# One enzyme surface, one helical minibinder, and a series of small changes

The target is a quinol monooxygenase, or one domain of it, from a family of enzymes that oxidise quinols. The binder is a 79-residue helical minibinder.

Target sequence: MSDSVVAVVTFRPLPGRGPEVVELLAPIIAGVHEEPGCLLYALNEASDGSFWFVEKWATAADAERHSRSSPALPVLAERLSPLLEGVPVIVQGVAHPLGDPVKGAL
Starting binder: MDELIEEVKELIREFFRAQGLPVDEAEVERIAEEIEEEADEEDEDEEAIKRALLRLIRKAENYYQTFLYAFIADELKRR

Predicted starting complex, target first:
Amino acid sequence: MSDSVVAVVTFRPLPGRGPEVVELLAPIIAGVHEEPGCLLYALNEASDGSFWFVEKWATAADAERHSRSSPALPVLAERLSPLLEGVPVIVQGVAHPLGDPVKGAL
Amino acid sequence: MDELIEEVKELIREFFRAQGLPVDEAEVERIAEEIEEEADEEDEDEEAIKRALLRLIRKAENYYQTFLYAFIADELKRR
């Protein structure tokens, strides 16, 4: 049986460009939420101005389809990436839901 | 052009190091060759490389490729 896939993508907007990043991402995120198997695609902001997505996909196949074919990815590369400082960091893996089945799972 | 491609290779290495991934020199060479081949037989100056990267972004098959190509293109623009 396929396990869900989780990912965290961390990035930092150029100084002062955080609000532009949020505005750009709003319609993109809404579109990703409609993709098959998207269980979570959530933008977060740290106090130091960095951002991260937390993602959950129902199956490895759904995550792979998003990574390979999502129309959001060229848009992120063409419009988001120029607003960023440095290298985005991508961590993708399989969840280990432990403890309470609600609190211990994404 | 040799200096430009060496810079591209260093950016590829930087990308992998930032991810916490091992830097595989054979893969660095393969990716650099892919970028050069996408630039076709034009002069492989900085602008040709940037255009090639934009085309590669549209063909990318995963997050790493997408953001790798974008990172390189943005860094070359800034130098």

The site on the target combines a helical stretch (H66 to R68, then L73 to L83), strand residues such as E55, I90 and Q92, and loop residues including G86, V87 and P88. It is largely greasy, with charges at E55, R68 and E78 and exposed backbone near P88 and L84. Most of the binder's contacts come from its first and last helices, with help from the third.

Both the structures and the rankings below are computed: a model scores predicted interfaces, and nothing here has been measured. Whether any of these designs binds is unknown. Each candidate is built from the template, the best design so far, and replaces it only if it ranks higher.

1. What happens with I57->L, R58->H, E61->D and F71->P together? In the template, the binder's I57 rests against target P74 and A77, R58 forms a salt bridge with target E78, E61 sits lightly by target S67 and R68, and F71 covers target G86 and V87. Prediction: the modelled interface deteriorates, and the template stays. The model finds no placement it trusts, so there are no new contacts to read. Proline fits poorly inside a helix, which may count against position 71, but four changes came together.

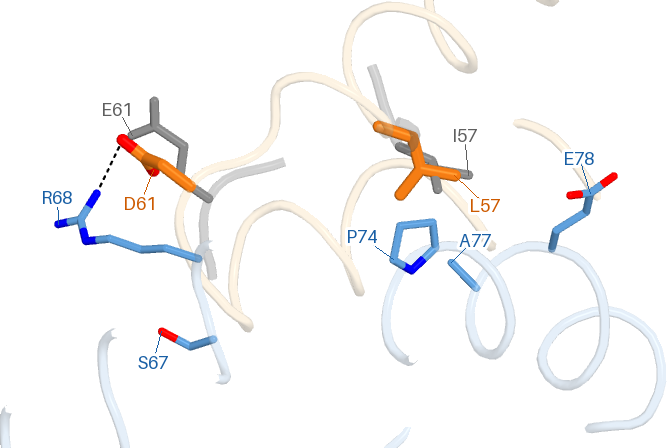
Old side chains in gray, new ones in orange and target residues in blue: I57->L and E61->D near target S67, R68, P74, A77 and E78. Throughout, dashed lines are the polar contacts of just the one model drawn; the text counts only contacts that most of the models share.

2. Can the binder take E61->A, F67->Y and A70->L? E61 lies near target S67 and R68, F67 covers target P88 and I90, and the small A70 sits against target A77. Prediction: this candidate comes out behind, and the template is kept. Again the docking is too uncertain to describe contacts. Leucine is bulkier than alanine, so crowding at 70 is one possible cause, though the trio cannot be separated.

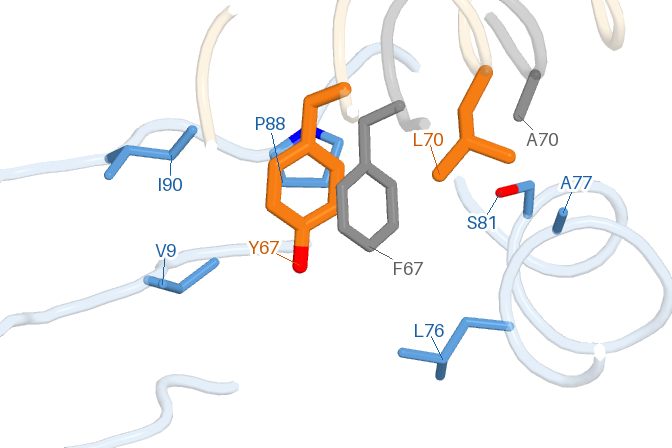
F67->Y and A70->L, with target V9, L76, A77, S81, P88 and I90.

3. How does the interface respond to I57->A, R58->Y, E61->D and D74->V? Here I57 touches target P74 and A77, R58 pairs with target E78, E61 is close to target S67 and R68, and D74 hydrogen-bonds to target S81 while resting on P82. Prediction: the ranking hardly moves, so the template does not change. A57 loses its contact and the salt bridge goes, but Y58 now leans on target P74, V74 covers S81 and P82, and the binder's R78 hydrogen-bonds to the backbone of P82. The new contacts perhaps offset the lost charge pair.

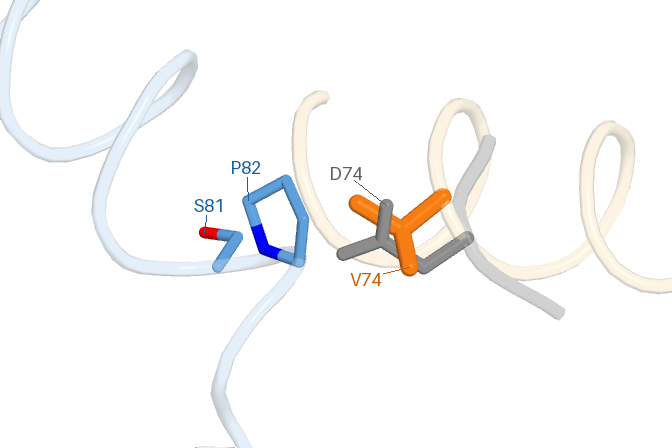
D74->V beside target S81 and P82.

4. What do K59->R, F71->H and A73->W do as a set? K59 and A73 have no lasting contact with the target, while F71 covers target G86 and V87. Prediction: the modelled interface improves, and this candidate becomes the template. H71 keeps V87 but leaves G86, and W73 reaches target E78 and P82. Elsewhere L54 meets E78 and F67 meets L76, while D74 gives up its hydrogen bond to S81. Tryptophan's large surface is the most visible addition, but that does not show it drives the gain.

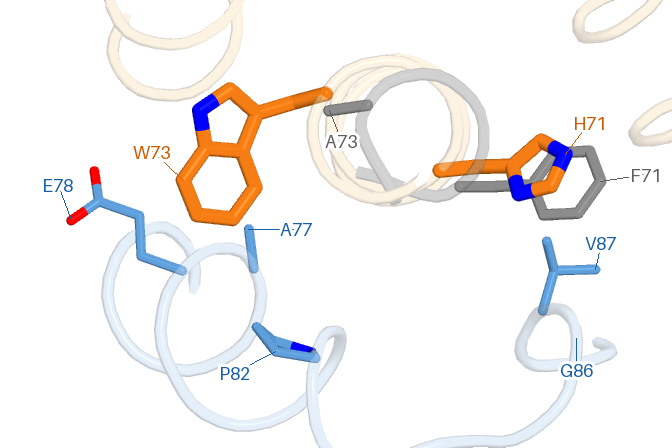
F71->H and A73->W, with target A77, E78, P82, G86 and V87.

5. Does more aromatic bulk suit this site? The changes are F15->I, R58->Y, A70->F and D74->Y, so one aromatic leaves and three arrive. F15 touches target V87, R58 holds target E78 and also rests on P74, A70 meets A77, and D74 lies against P82. Prediction: the candidate falls far behind, and the template stands. No reliable complex emerges. Phenylalanine is much larger than alanine, so crowding at 70 may contribute, but the other three changes could matter as much.

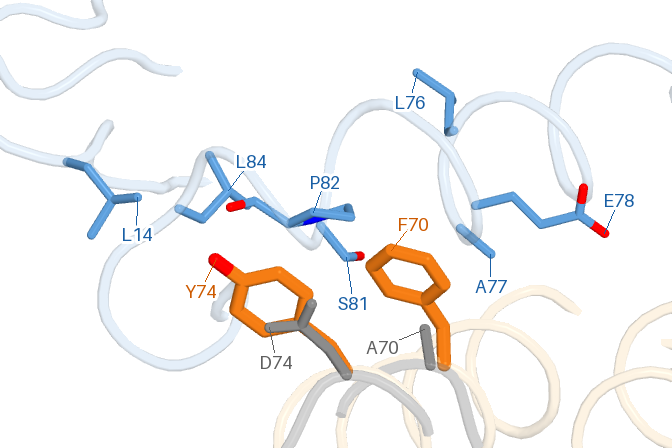
A70->F and D74->Y laid onto the earlier design's pose, with target L14, L76, A77, E78, S81, P82 and L84.

6. What follows from L54->K, E61->Q, N62->G and T66->M? L54 contacts target E78, E61 forms a salt bridge with target R68, N62 comes near S67, and T66 rests on L73. Prediction: the interface is expected to be worse, and the template remains in place. The model commits to no arrangement. Glutamine has no charge to pair with R68, which may be part of the loss, though the other changes are not ruled out.

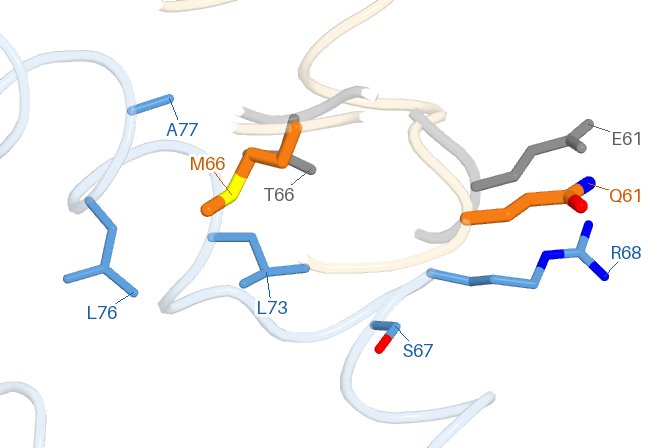
T66->M and E61->Q, with target S67, R68, L73, L76 and A77.

7. Can a large aromatic replace a polar side chain at position 19? The only change is Q19->W. On the binder's first helix, Q19's side chain hydrogen-bonds to the backbone of target P88 and I90. Prediction: the modelled interface deteriorates sharply, and the template is retained. With one change, the drop belongs to this position, although there is no dependable pose to inspect. Tryptophan is bulkier and lacks glutamine's amide group, so it probably cannot stand in for those bonds.

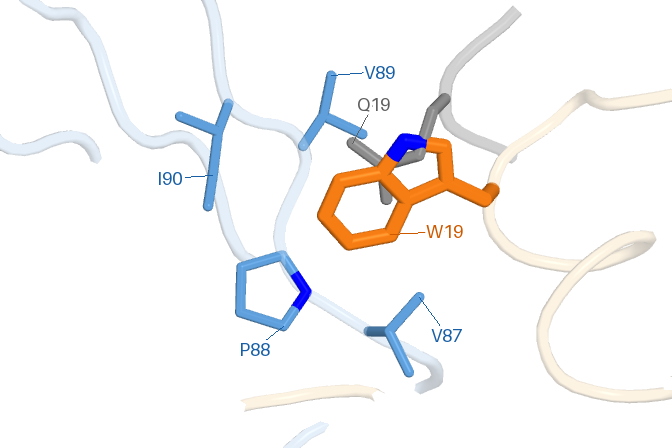
Q19->W beside target V87, P88, V89 and I90.

8. What if a tyrosine at the heart of the interface becomes a charged residue? The change is Y63->R. Y63 touches target V9, E55, H66, S67, L73 and I90, with hydrogen bonds to E55 and H66. Prediction: this candidate comes out far ahead and becomes the template. R63 forms a salt bridge with target E55 and a hydrogen bond to Q92, and still lies against S67, L73 and I90. Its own backbone also hydrogen-bonds to S67. The contacts with V9 and H66 are gone, but arginine's positive charge likely answers E55 better than a neutral tyrosine does.

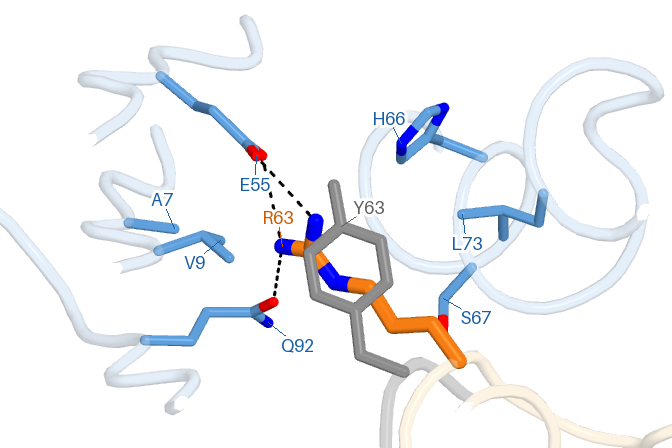
Y63->R, with target A7, V9, E55, H66, S67, L73 and Q92.

9. Is a different positive residue just as good at 63? This candidate combines R63->K with N62->H, F67->Y and R78->M. R63 holds target E55, S67 and Q92 as above, N62 sits near S67 and R68, F67 covers L73, L76 and P88, and R78 hydrogen-bonds to the backbone of L84. Prediction: it lands far behind, and the template holds. K63 keeps a backbone bond with S67 and its greasy contacts but loses E55 and Q92. H62 gains a hydrogen bond to target E64, Y67 moves to P88 and I90, and M78 touches nothing lasting. Positive charge alone may not be enough at 63, though the loss is shared among four changes.

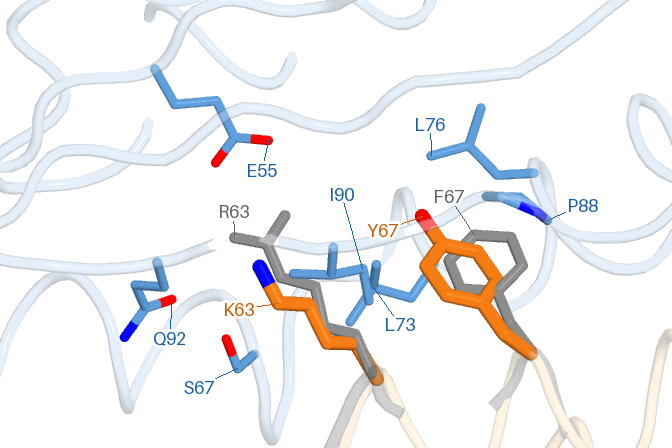
R63->K and F67->Y, with target E55, S67, L73, L76, P88, I90 and Q92.

10. Could a smaller polar residue do the job at 63? The changes are A60->V, R63->N and T66->S. A60 lies close to target R68, R63 holds E55, S67 and Q92, and T66 touches L73. Prediction: the modelled interface is much worse, and the template carries on. The binder's placement is left unresolved. Asparagine is neutral and cannot form a salt bridge with E55, a likely but not isolated factor.

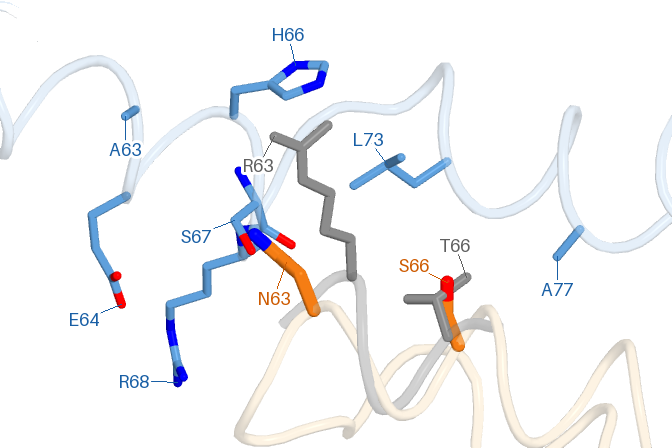
R63->N and T66->S laid onto the earlier design's pose, with target A63, E64, H66, S67, R68, L73 and A77.

11. What do Q19->N, L21->R and D74->A bring? Q19 hydrogen-bonds to the backbone of target P88 and I90, L21 has no lasting contact, and D74 only brushes S81 and P82. Prediction: the candidate comes out ahead and becomes the template. N19 keeps both hydrogen bonds and adds contact with target V89, while A74 settles against S81. E14 and A18 now touch V87, and F67 trades P88 for I90. Asparagine has the same amide group as glutamine, which fits the surviving bonds, but the gain cannot be assigned to one change.

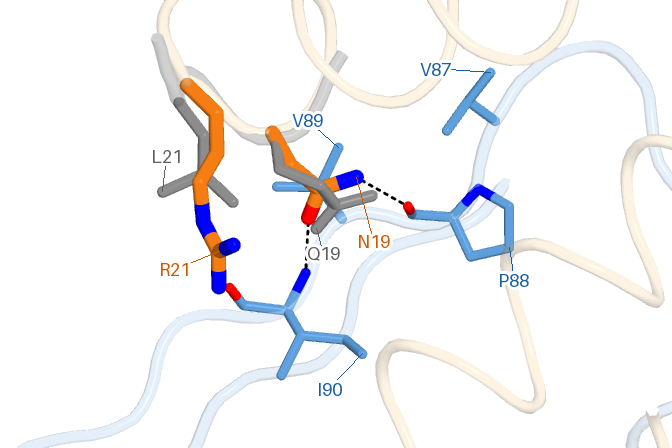
Q19->N and L21->R, with target V87, P88, V89 and I90.

12. How much can be altered at once around the centre? The changes are I57->T, E61->P, R63->P and W73->R. I57 rests on target P74, E61's backbone hydrogen-bonds to R68, R63 holds E55, S67 and Q92, and W73 covers E78 and P82. Prediction: the interface deteriorates greatly, and the template is unchanged. P63 keeps only S67 and L73, P61 and T57 make light contact, and R73 makes none that lasts. R58 touching E78, F67 touching P88 and A74 touching P82 do not make up for it, and E14 loses V87. Proline carries no charge for E55, a probable part of the loss.

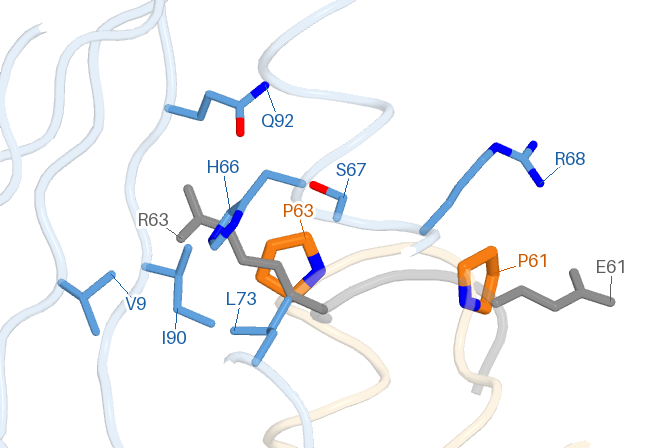
R63->P and E61->P, with target V9, H66, S67, R68, L73, I90 and Q92.

13. Does a residue facing away from the target matter? The change is Y69->F, at a fourth-helix position with no lasting target contact. Prediction: the two designs are level, and the template stays. F69 makes no contact either, so removing one hydroxyl here probably leaves the interface alone.

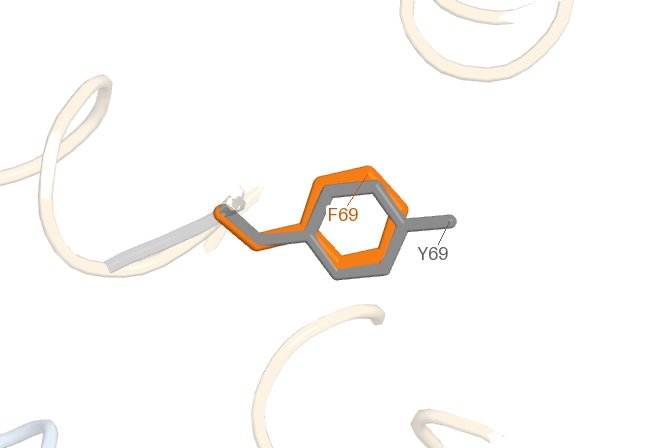
Y69->F, with no target residue close enough to draw.

14. Can I57->M, H71->L and W73->Y refine the greasy contacts? I57 touches target P74, H71 touches V87, and W73 covers E78 and P82. Prediction: this candidate ranks lower, and the template is kept. M57 shifts to A77 and E78, L71 keeps V87, and Y73 only skims S81. F67 gains P88, but R78 loses its hydrogen bond to the backbone of P82. That lost bond may matter, yet the contacts do not single out a cause.

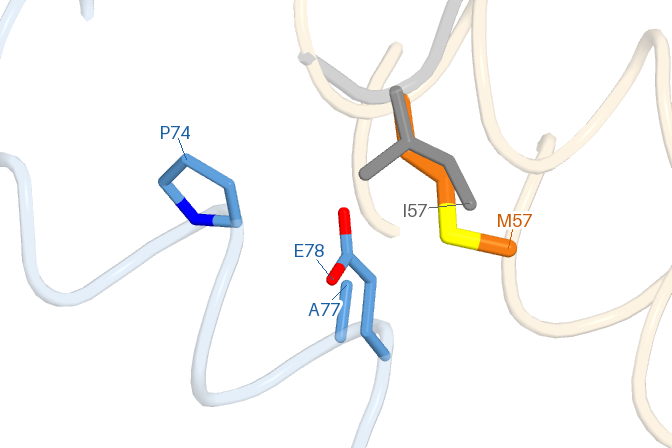
I57->M, with target P74, A77 and E78.

15. Can a flexible greasy side chain replace the arginine at 63? R63->M comes with Y69->F and W73->Y. R63 holds target E55, S67 and Q92, Y69 faces away, and W73 covers E78 and P82. Prediction: the modelled interface is far weaker, and the template remains. M63 only grazes A7, E55, S67, I90 and Q92. Y73 keeps E78 but not P82, F69 still touches nothing, and E14 loses V87. Methionine has no charge to offer E55, which probably matters most visibly here.

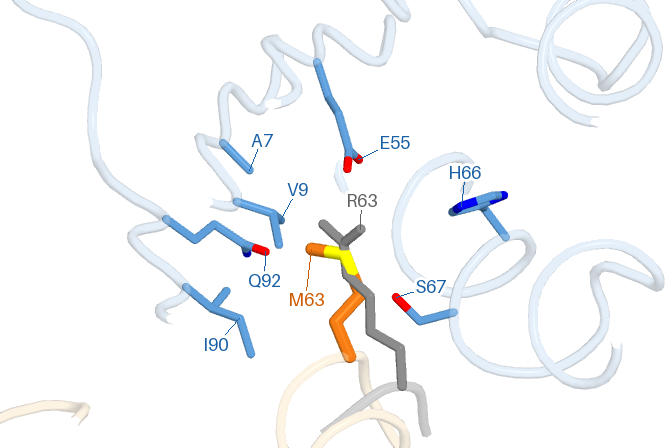
R63->M, with target A7, V9, E55, H66, S67, I90 and Q92.

16. What can changes mostly outside the interface do? They are E34->R, I57->T, Q65->E and E75->Q. Only I57 has a lasting contact, with target P74. Prediction: the candidate moves ahead and becomes the template. T57 lies loosely by P74 and A77, and the other three still touch nothing. F67 gains P88 and A74 gains P82. These small shifts do not clearly explain the improvement, and no single change can claim it.

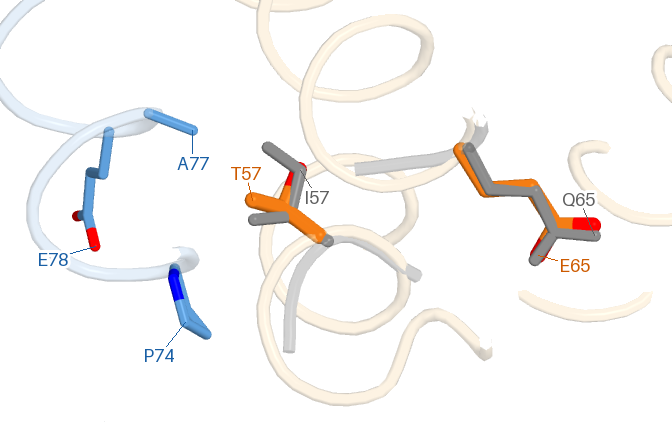
I57->T and Q65->E, with target P74, A77 and E78.

17. Does a proline matter on the second helix, away from the target? The change is E41->P, and E41 makes no target contact. Prediction: there is no real difference, and the template stays. P41 touches nothing on the target, which fits the level result. Proline can still disturb a helix, so this says little about folding.

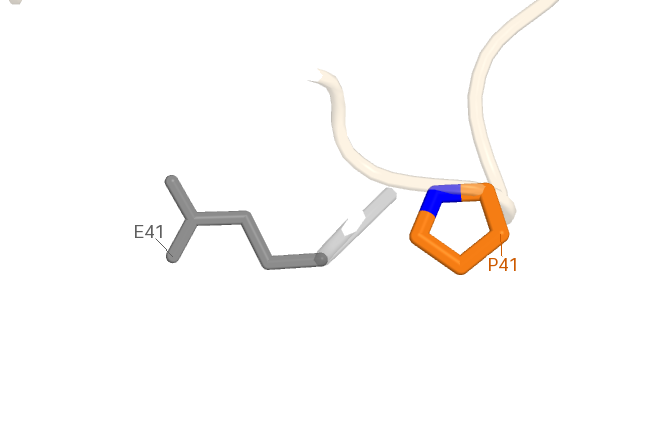
E41->P, with the old binder laid onto the new pose and no target residue close enough to draw.

18. Would a negative charge at position 60 find target R68? The change is A60->E, in the loop before the last helix, where A60 lies close to R68. Prediction: the candidate comes out behind, and the template is retained. E60 forms no lasting contact, despite its charge being opposite to R68's, and R63 loses its hydrogen bond to target Q92. The larger, charged side chain perhaps disturbs its surroundings.

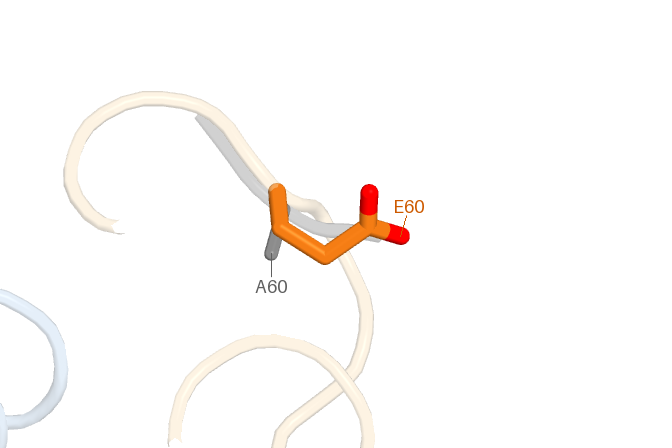
A60->E, with no target residue close enough to draw.

19. Is the tryptophan at 73 needed? The change is W73->K, and W73 covers target E78 and P82. Prediction: the ranking is about the same, so the template survives. K73 makes no lasting contact, even though its charge is opposite to E78's. The tryptophan's contacts therefore seem to add little to the predicted binding.

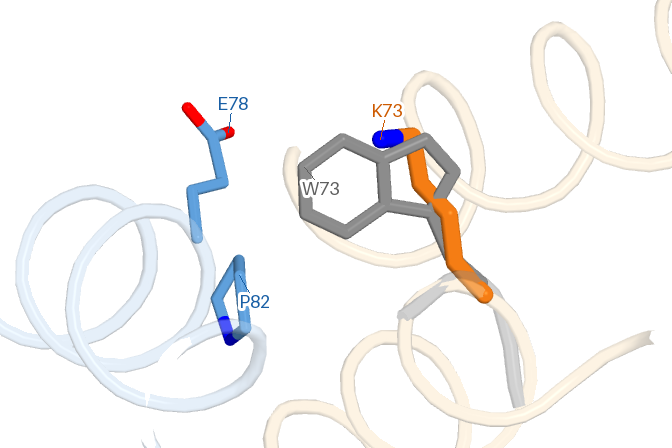
W73->K beside target E78 and P82.

The best design overall is the template set by candidate 16, and its modelled interface ranks far better than the starting one.

Final binder: MDELIEEVKELIREFFRANGRPVDEAEVERIAERIEEEADEEDEDEEAIKRALLRLTRRAENRYETFLYAHIWAQLKRR

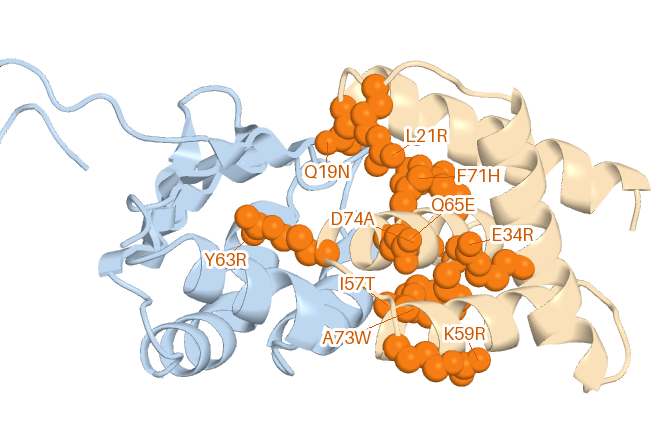
The whole final complex, with the target in pale blue, the binder in pale orange and the side chains that differ from the start as orange spheres.

What does this target want from a binder? The predictions favor arginine at 63 above all. It pairs with target E55 and reaches Q92, and replacing tyrosine with it gives a large gain on its own. Lysine, asparagine, proline and methionine all appear in candidates that fall far behind, though always alongside other changes.

Position 19 favors a compact amide side chain that can hydrogen-bond to the backbone of target P88 and I90. Glutamine and asparagine both do this, while tryptophan alone is strongly unfavorable. Position 60 is best left as alanine rather than glutamate.

Other lessons are less certain because changes came together. Phenylalanine at 67 suits the greasy patch around L76 and P88, and both groups with tyrosine there rank lower. Alanine at 70 fits against A77, and both groups with a larger residue there lose ground. An acidic residue at 61 can face R68, and the groups that remove its charge all fall behind. Arginine at 58 pairs with E78, yet one group without it holds level, so it looks helpful rather than essential. Arginine at 78 can hydrogen-bond to the backbone of P82 and L84, and is worth keeping.

Positions 57 and 73 look more forgiving, and 69 and 41 tolerate the single changes tried. The things to avoid are a neutral residue opposite E55, bulk at 19 or 70, and proline at contact positions.